The target was an F5/8 type C domain-containing protein from Agromyces.

Target sequence: MKGQTLNAPWASSSGVYTHTWTYQVTHPGRTVVEVALTSVNSIDDDDGTFARFGVSQIVSSSGVENFGDDGPPIIARDKVTSVSVRMFVMNSYARGRVSRNFW

Starting nanobody, numbered sequentially along the chain: QVQLQESGGGLVQPGGSLRLSCAASGFTSKKGLMSWVRQAPGEGREWVSSIAIRSGRIYYADSVKGRFTIARDNVKNTLYLLMDSLKSDDTAVYYCDRDDGTRGFRISWGQGTQVTVSS

This is the structural model for those sequences.
């Protein structure tokens, strides 16, 4: 099983912040994408934290699938050509990990 | 355990207004966020607005700033979304949600309330 790990940057400190990472896939077979938050810390402890990190779009033999701001943490598709992952945070510092496994 | 029920959706013309309601029950953590999220046909879920339970701090997506207002009635434990200047792009099922700040997933889903903006 082969994979690539990408680290999401720290999210900014004071409001609502979003960031999308898009990458192209060259492997013709089955691709498994896994996304996880690895740390979440509140900026203002009284308000709690809110952070999401998930697959926001995948392009494959199944067509284009959009998942938006609350996409799945793991997805597998055949003949993937593009994967986007999206971090979305409020009142938080957050860091995450993206892994791709080709099968 | 928190239970959420959305209501107030309907059919409205462009430029119109609606008020959505979300009745919440079950007392849990005293912090975290209550949120409105929407999903248009064939699209992913899009965050709309949130309000912090303790401080009352309010957050809006850029797509709705100046047009939508989130509010909470602490006595009735009810979340509202007042939607003004509605556009066809606002057509979606609207869900309310409560996030307790745990890593990366929502803890509840209602059935949502349909908002349709068409001439």
């Amino acid at each position: 099983m082969k994979g690539q790990t990408l680290n999401a940057p720290w999210a900014s400190s004071s409001g609502v912040y979003t960031h999308t990472w898009t990458y192209q896939v060259t492997h013709p077979g089955r691709t498994v994408v896994e996304v996880a938050l690895t740390s979440v810390n509140s900026i203002d402890d009284d308000d709690g934290t809110f952070a999401r990190f998930g697959v926001s779009q995948i392009v494959s033999s199944s067509g284009v699938e959009n998942f938006g701001d609350d996409g799945p943490p793991i997805i597998a598709r055949d003949k993937v050509t593009s994967v986007s992952v999206r971090m979305f945070v409020m009142n938080s510092y957050a860091r995450g990990r993206v892994s791709r496994n080709f099968w | 355990q928190v239970q959420l029920q959305e209501s107030g959706g309907g059919l409205v013309q462009p430029g119109g207004s609606l008020r959505l309601s979300c009745a919440a029950s079950g007392f849990t953590s005293k912090k975290g966020l209550m949120s409105w999220v929407r999903q248009a046909p064939g699209e992913g879920r899009e965050w709309v607005s949130s309000i912090a339970i303790r401080s009352g701090r309010i957050y809006y997506a850029d797509s709705v700033k100046g047009r939508f207002t989130i509010a909470r009635d602490n006595v009735k434990n009810t979340l509202y979304l007042l939607m003004d200047s509605l556009k066809s792009d606002d057509t979606a099922v609207y869900y309310c949600d409560r996030d307790d700040g745990t890593r990366g997933f929502r803890i509840s889903w209602g059935q949502g309330t349909q908002v349709t903006v068409s001439s």

All structures and binding outcomes here were computed predictions, and none was measured experimentally.

## R106->K

With R106->K, the predicted association with the target seemed to hold. In CDR3, lysine kept the arginine's salt bridge to target D70 and also sat near the like charge of target R52, so the electrostatics were much the same. The starting design remained the template, the best design so far on which each mutant was built.

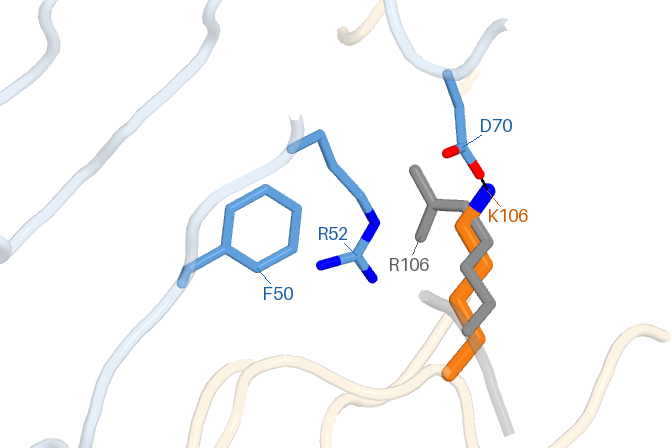
R106->K beside target F50, R52 and D70, with the old side chain gray, the new one orange and target residues blue. In every panel, a dashed line is a polar contact in that particular model; the text counts only contacts that most of the models share.

## L33->V

With L33->V in place, the binder appeared to match the template in predicted binding. The CDR1 leucine had rested against target F50 and M90, whereas the shorter valine only grazed M90. That hydrophobic contact apparently contributed little, and the change was not kept.

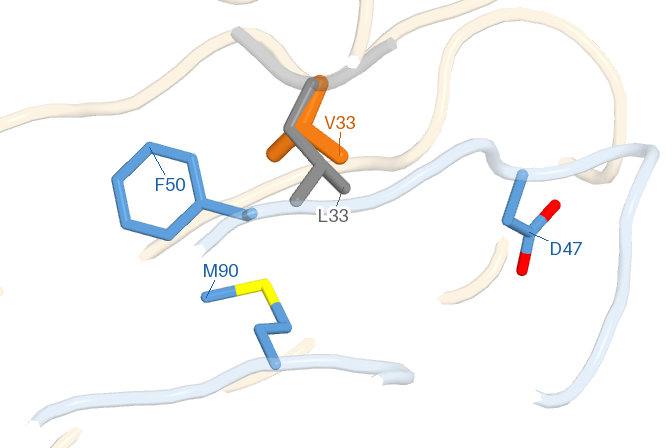
L33->V with target D47, F50 and M90.

## S50->D and G101->L

Introducing S50->D and G101->L was predicted to weaken binding sharply. Binder S50 in CDR2 had lain against target M90, and the backbone of G101 in CDR3 had hydrogen-bonded to target T49. The mutant could not be placed reliably and was discarded. A carboxylate against methionine or added bulk at the glycine could each have been responsible.

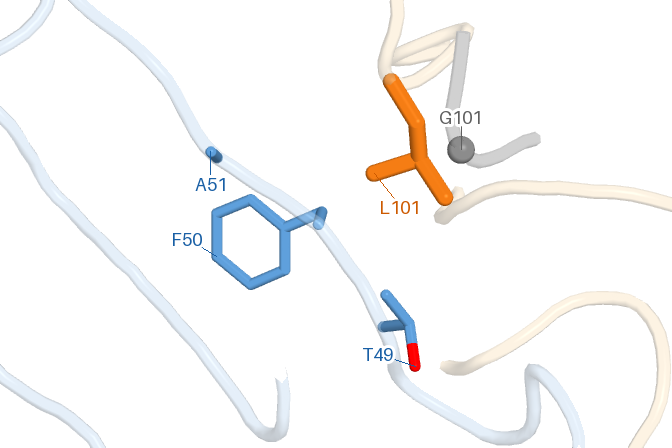
G101->L with target T49, F50 and A51.

## R103->I

With R103->I in place, the target was engaged about as well as by the template in the model. The CDR3 arginine's hydrogen bond to the backbone of target L37 gave way to hydrophobic packing against target L37 and V40. This looked like an even trade, and the arginine stayed.

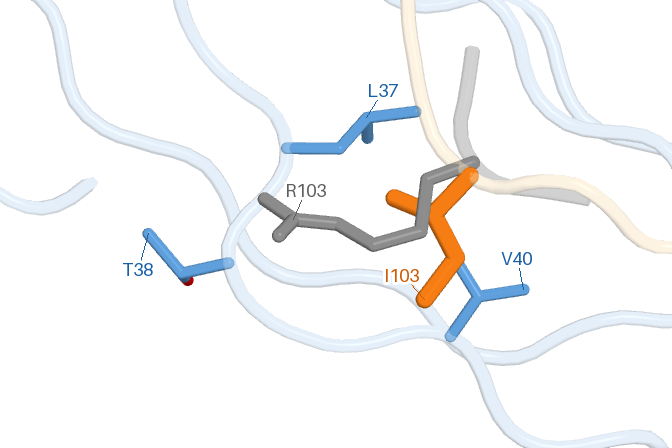
R103->I near target L37, T38 and V40.

## R57->Y and R106->E

A mutant carrying R57->Y and R106->E was expected to come out far behind the template. Binder R57 in CDR2 had formed salt bridges with target D44 and D47, and R106 with target D70. No dependable pose emerged, and neither change was kept. Losing positive charge against an acidic surface, while placing a glutamate near D70, was a plausible cause.

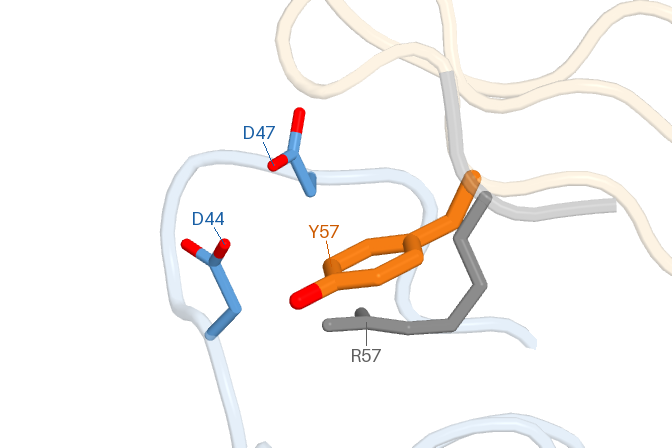
R57->Y beside target D44 and D47.

## S55->N and G104->A

S55->N and G104->A on the binder left predicted binding flat against the template. In CDR2, serine had hydrogen-bonded to target D47, while asparagine bonded to and leaned on target D46. In CDR3, alanine lost the glycine's faint contacts with target L37, A51 and R52, and binder F105 settled against target P72. The template was unchanged.

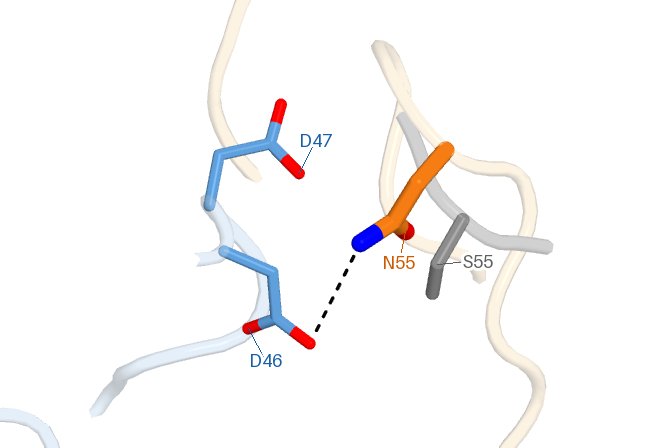
S55->N with target D46 and D47.

## R57->L

With R57->L, the modelled association seemed to hold. The salt bridges to target D44 and D47 disappeared and leucine found no lasting partner, though the backbone of binder R54 gained a hydrogen bond to D47. R57 stayed but looked dispensable, which shifted suspicion for the earlier collapse toward R106->E without clearing the tyrosine.

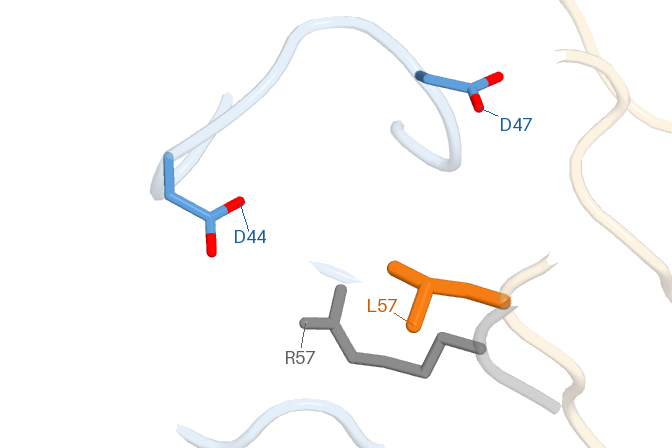
R57->L beside target D44 and D47.

## F105->W

With F105->W in place, the binder appeared to outbind the template in the prediction. Both aromatic side chains at this CDR3 position only brushed target R52, so their direct contacts did not explain the gain. Framework R45 of the binder acquired a hydrogen bond to the backbone of target D70, perhaps reflecting a small shift in seating. This mutant became the template.

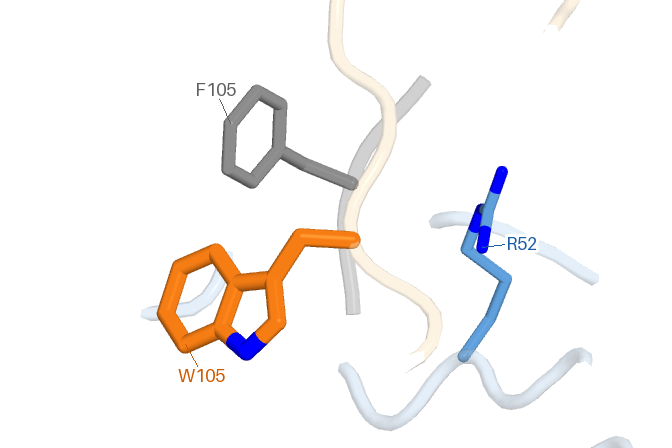
F105->W next to target R52.

## T102->Y

When T102->Y was introduced, binding was predicted to stay about the same. The CDR3 threonine had made no consistent contact, and the much larger tyrosine only skimmed target T49, apparently finding little surface to cover. The template kept its threonine.

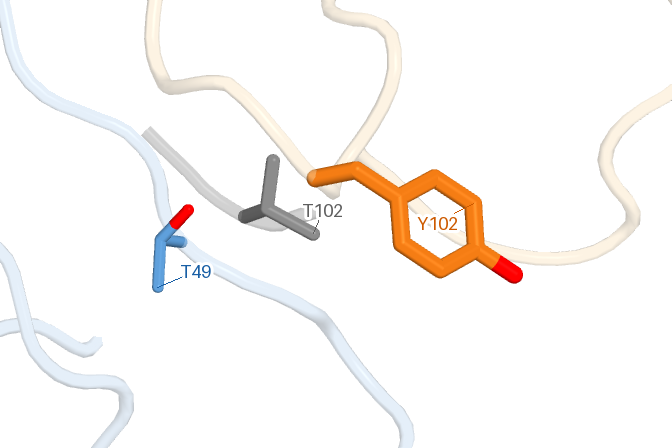
T102->Y next to target T49.

## R57->H and G104->V

With R57->H and G104->V in place, the target was predicted to be engaged as well as by the template. Histidine replaced the salt bridges to target D44 and D47 with a hydrogen bond to target D46, and valine, like glycine, hardly reached target R52. The backbones of binder G32 and R54 gained bonds to D47, while R54 stopped leaning on D46. These shifts seemed to cancel, and neither change was adopted.

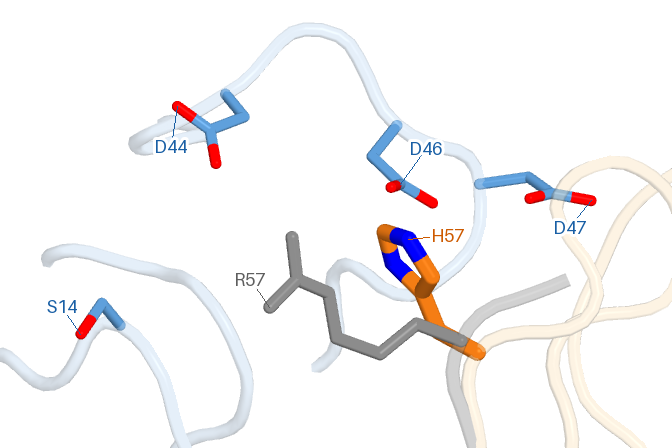
R57->H among target S14, D44, D46 and D47.

## S55->N and D97->A

The mutant with S55->N and D97->A was expected to finish far behind the template. Binder S55 had hydrogen-bonded to target D47, and D97 in CDR3 had formed a salt bridge with target R52. The model found no convincing placement, and the pair was dropped. Since S55->N had been tolerated earlier, D97->A was the likelier cause.

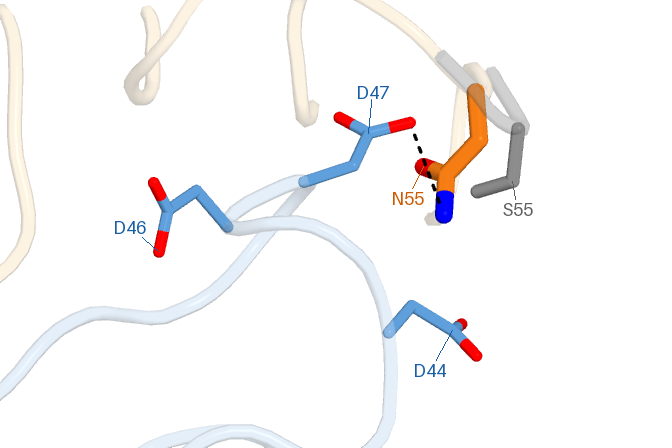
S55->N with target D44, D46 and D47.

## A52->K and R54->H

A52->K and R54->H in the binder's CDR2 left computed binding level with the template. Lysine kept the alanine's contact with target D47 and added a hydrogen bond to its backbone, whereas histidine gave up the arginine's salt bridge and most of its packing with target D46. The salt bridge from binder D97 to target R52 also vanished, with no net penalty. The template stood.

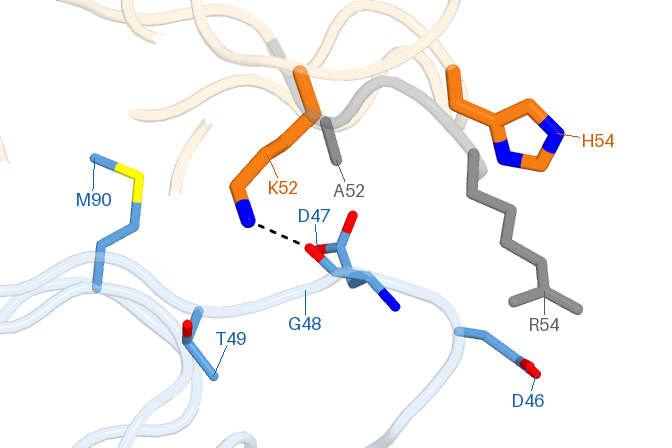
A52->K and R54->H with target D46, D47, G48, T49 and M90.

## L33->R and T102->Y

With L33->R and T102->Y, the predicted association seemed to improve. In this template leucine had contacted target F50. Arginine lay against both F50 and M90 and hydrogen-bonded to the backbone of target D47 and T49, a good use of its aliphatic stem and polar tip. Binder G101 and R103 gained main-chain bonds to T49, and R103 came to rest on target V40.

The tyrosine again only skimmed T49 and had been neutral alone, so the gain probably came from R33. Both changes entered the template.

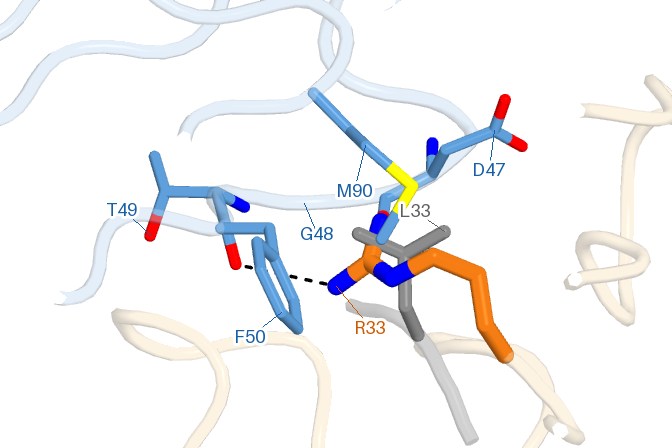
L33->R with target D47, G48, T49, F50 and M90.

## G32->A

With G32->A in place, the modelled binder appeared to underperform the template. The CDR1 glycine's main-chain hydrogen bond to target D47 was lost, and alanine made no stable contact. Binder A52 also left D47, and R103 lost target V40 and its main-chain pairing with target T49, although W105 gained contact with target D70. The loop may have needed a conformation that glycine adopts more easily, and G32 was retained.

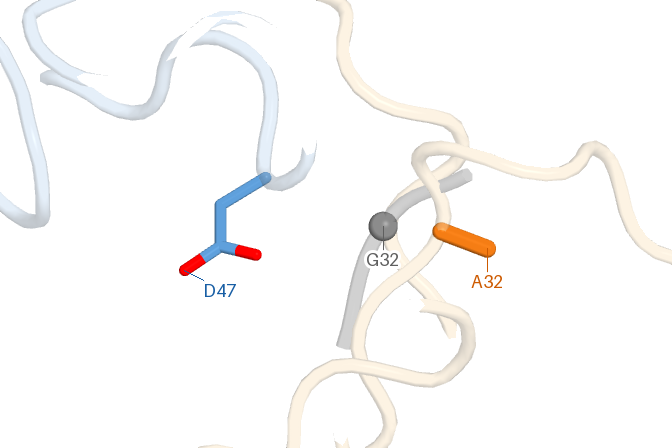
G32->A beside target D47.

## R33->L and A52->G

Introducing R33->L and A52->G was predicted to weaken binding greatly. Leucine packed against target D47, F50 and M90 but could not supply the arginine's hydrogen bonds, and glycine lost most of the alanine's contact with D47. Binder R103 also let go of target V40 and T49. This fitted a role for R33 in holding that target loop, though A52->G may have shared the blame. Neither change was kept.

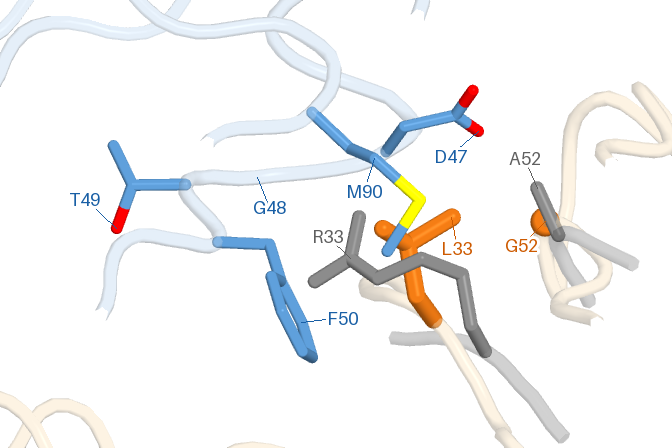
R33->L and A52->G with target D47, G48, T49, F50 and M90.

## R103->L

With R103->L in place, the target was engaged as well as by the template in the prediction. The arginine's contacts with target V40 and T49 were replaced by a main-chain bond to target A51. Binder W105 moved onto target F50 and R52, binder R33 exchanged F50 for a bond to the backbone of target G48, and binder G104 lost its bond to R52. CDR3 seemed to have found an equivalent arrangement, and R103 stayed.

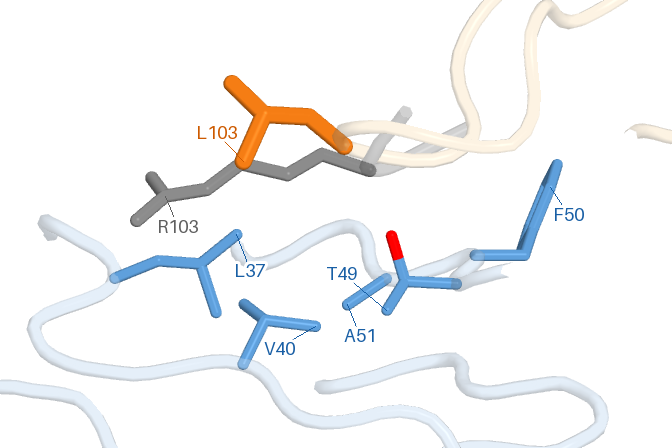
R103->L among target L37, V40, T49, F50 and A51.

## G101->L and R103->K

A mutant with G101->L and R103->K was expected to come out behind the template. Leucine leaned on target T49 in place of the glycine's main-chain bond, and lysine kept none of the arginine's contacts. Binder G104 lost its bonds to target T49 and R52. New packing by binder Y102 on target V40, and by W105 on target F50 and R52, apparently did not compensate. Both changes were dropped, and the earlier tolerance at position 103 pointed tentatively to G101->L.

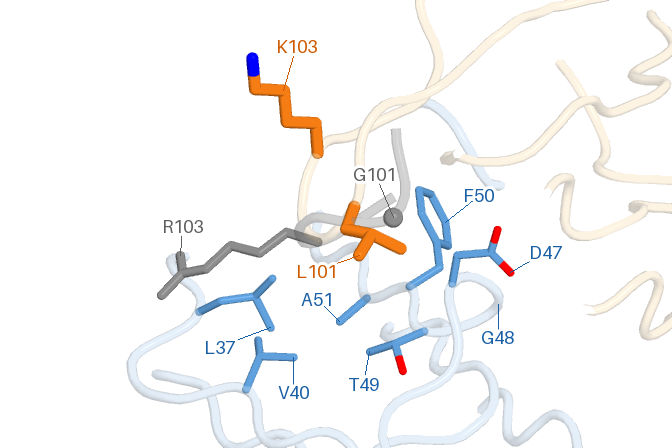
G101->L and R103->K with target L37, V40 and D47 through A51.

## Y102->L

Y102->L on the binder left predicted binding flat against the template. Where tyrosine had scarcely met target T49, leucine bonded to it through its backbone. Binder R103 and G104 lost their main-chain pairing with T49, and G104 its bond to target R52. The loop's hydrogen bonds could apparently rearrange at little cost, and Y102 stayed.

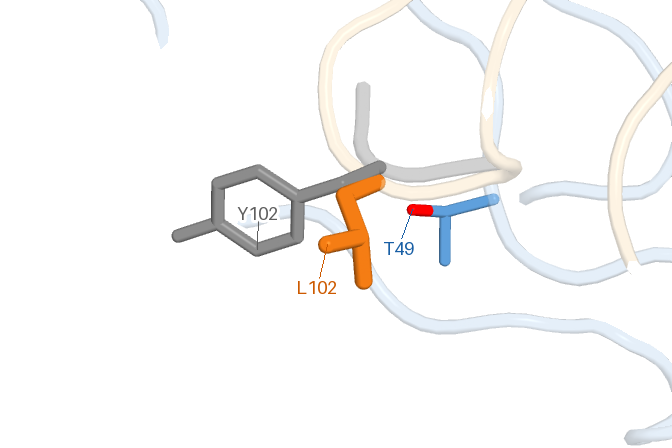
Y102->L next to target T49.

## D97->A

With D97->A alone, the predicted association seemed to deteriorate severely. No trustworthy pose remained, although the aspartate had only grazed target R52 in this template. Its salt bridge had also been lost earlier without penalty, so the contacts did not explain the result. D97 may instead have supported the shape of CDR3, and it was retained.

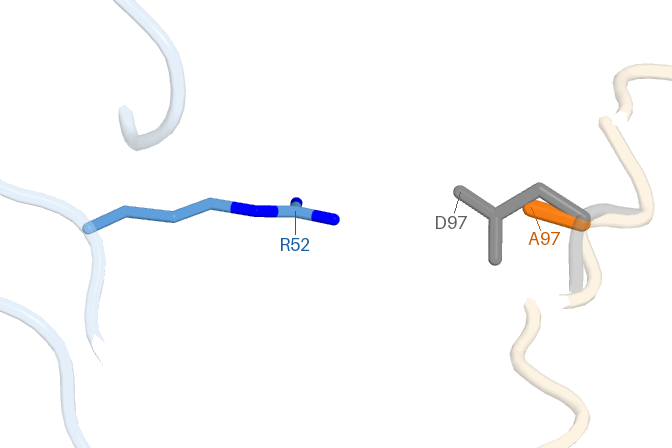
D97->A near target R52, with the mutant laid onto the template's pose.

## The overall best design

The best design carried L33->R, T102->Y and F105->W. It was predicted to bind far better than the start, with moderate confidence in the modelled interface.

Final sequence: QVQLQESGGGLVQPGGSLRLSCAASGFTSKKGRMSWVRQAPGEGREWVSSIAIRSGRIYYADSVKGRFTIARDNVKNTLYLLMDSLKSDDTAVYYCDRDDGYRGWRISWGQGTQVTVSS

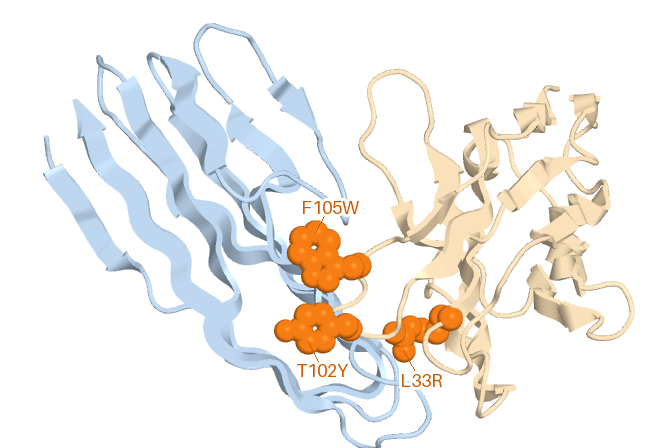
The final complex, with the target pale blue, the binder pale orange and the side chains that differ from the start as orange spheres.

The predictions favored a binder that covered the target's hydrophobic strand residues while hydrogen-bonding to its loop from D45 to T49. Arginine at binder position 33 did both. Binder W47 and Y59 supplied aromatic packing around target V16 and M90, and binder G44 and R45 paired with the backbone of target N66, F67 and D69, though none of these positions was varied.

On the binder, the predictions also favored tryptophan at 105, aspartate at 97, glycine at 32 and probably at 101, and probably a positive side chain at 106 facing target D70. Positions 54, 55, 57, 102, 103 and 104 each accepted some substitution. The clearest changes to avoid were D97->A and G32->A. Acids at 50 or 106, tyrosine at 57, glycine at 52 and leucine at 101 also deserved caution, although each was disfavored only as part of a pair.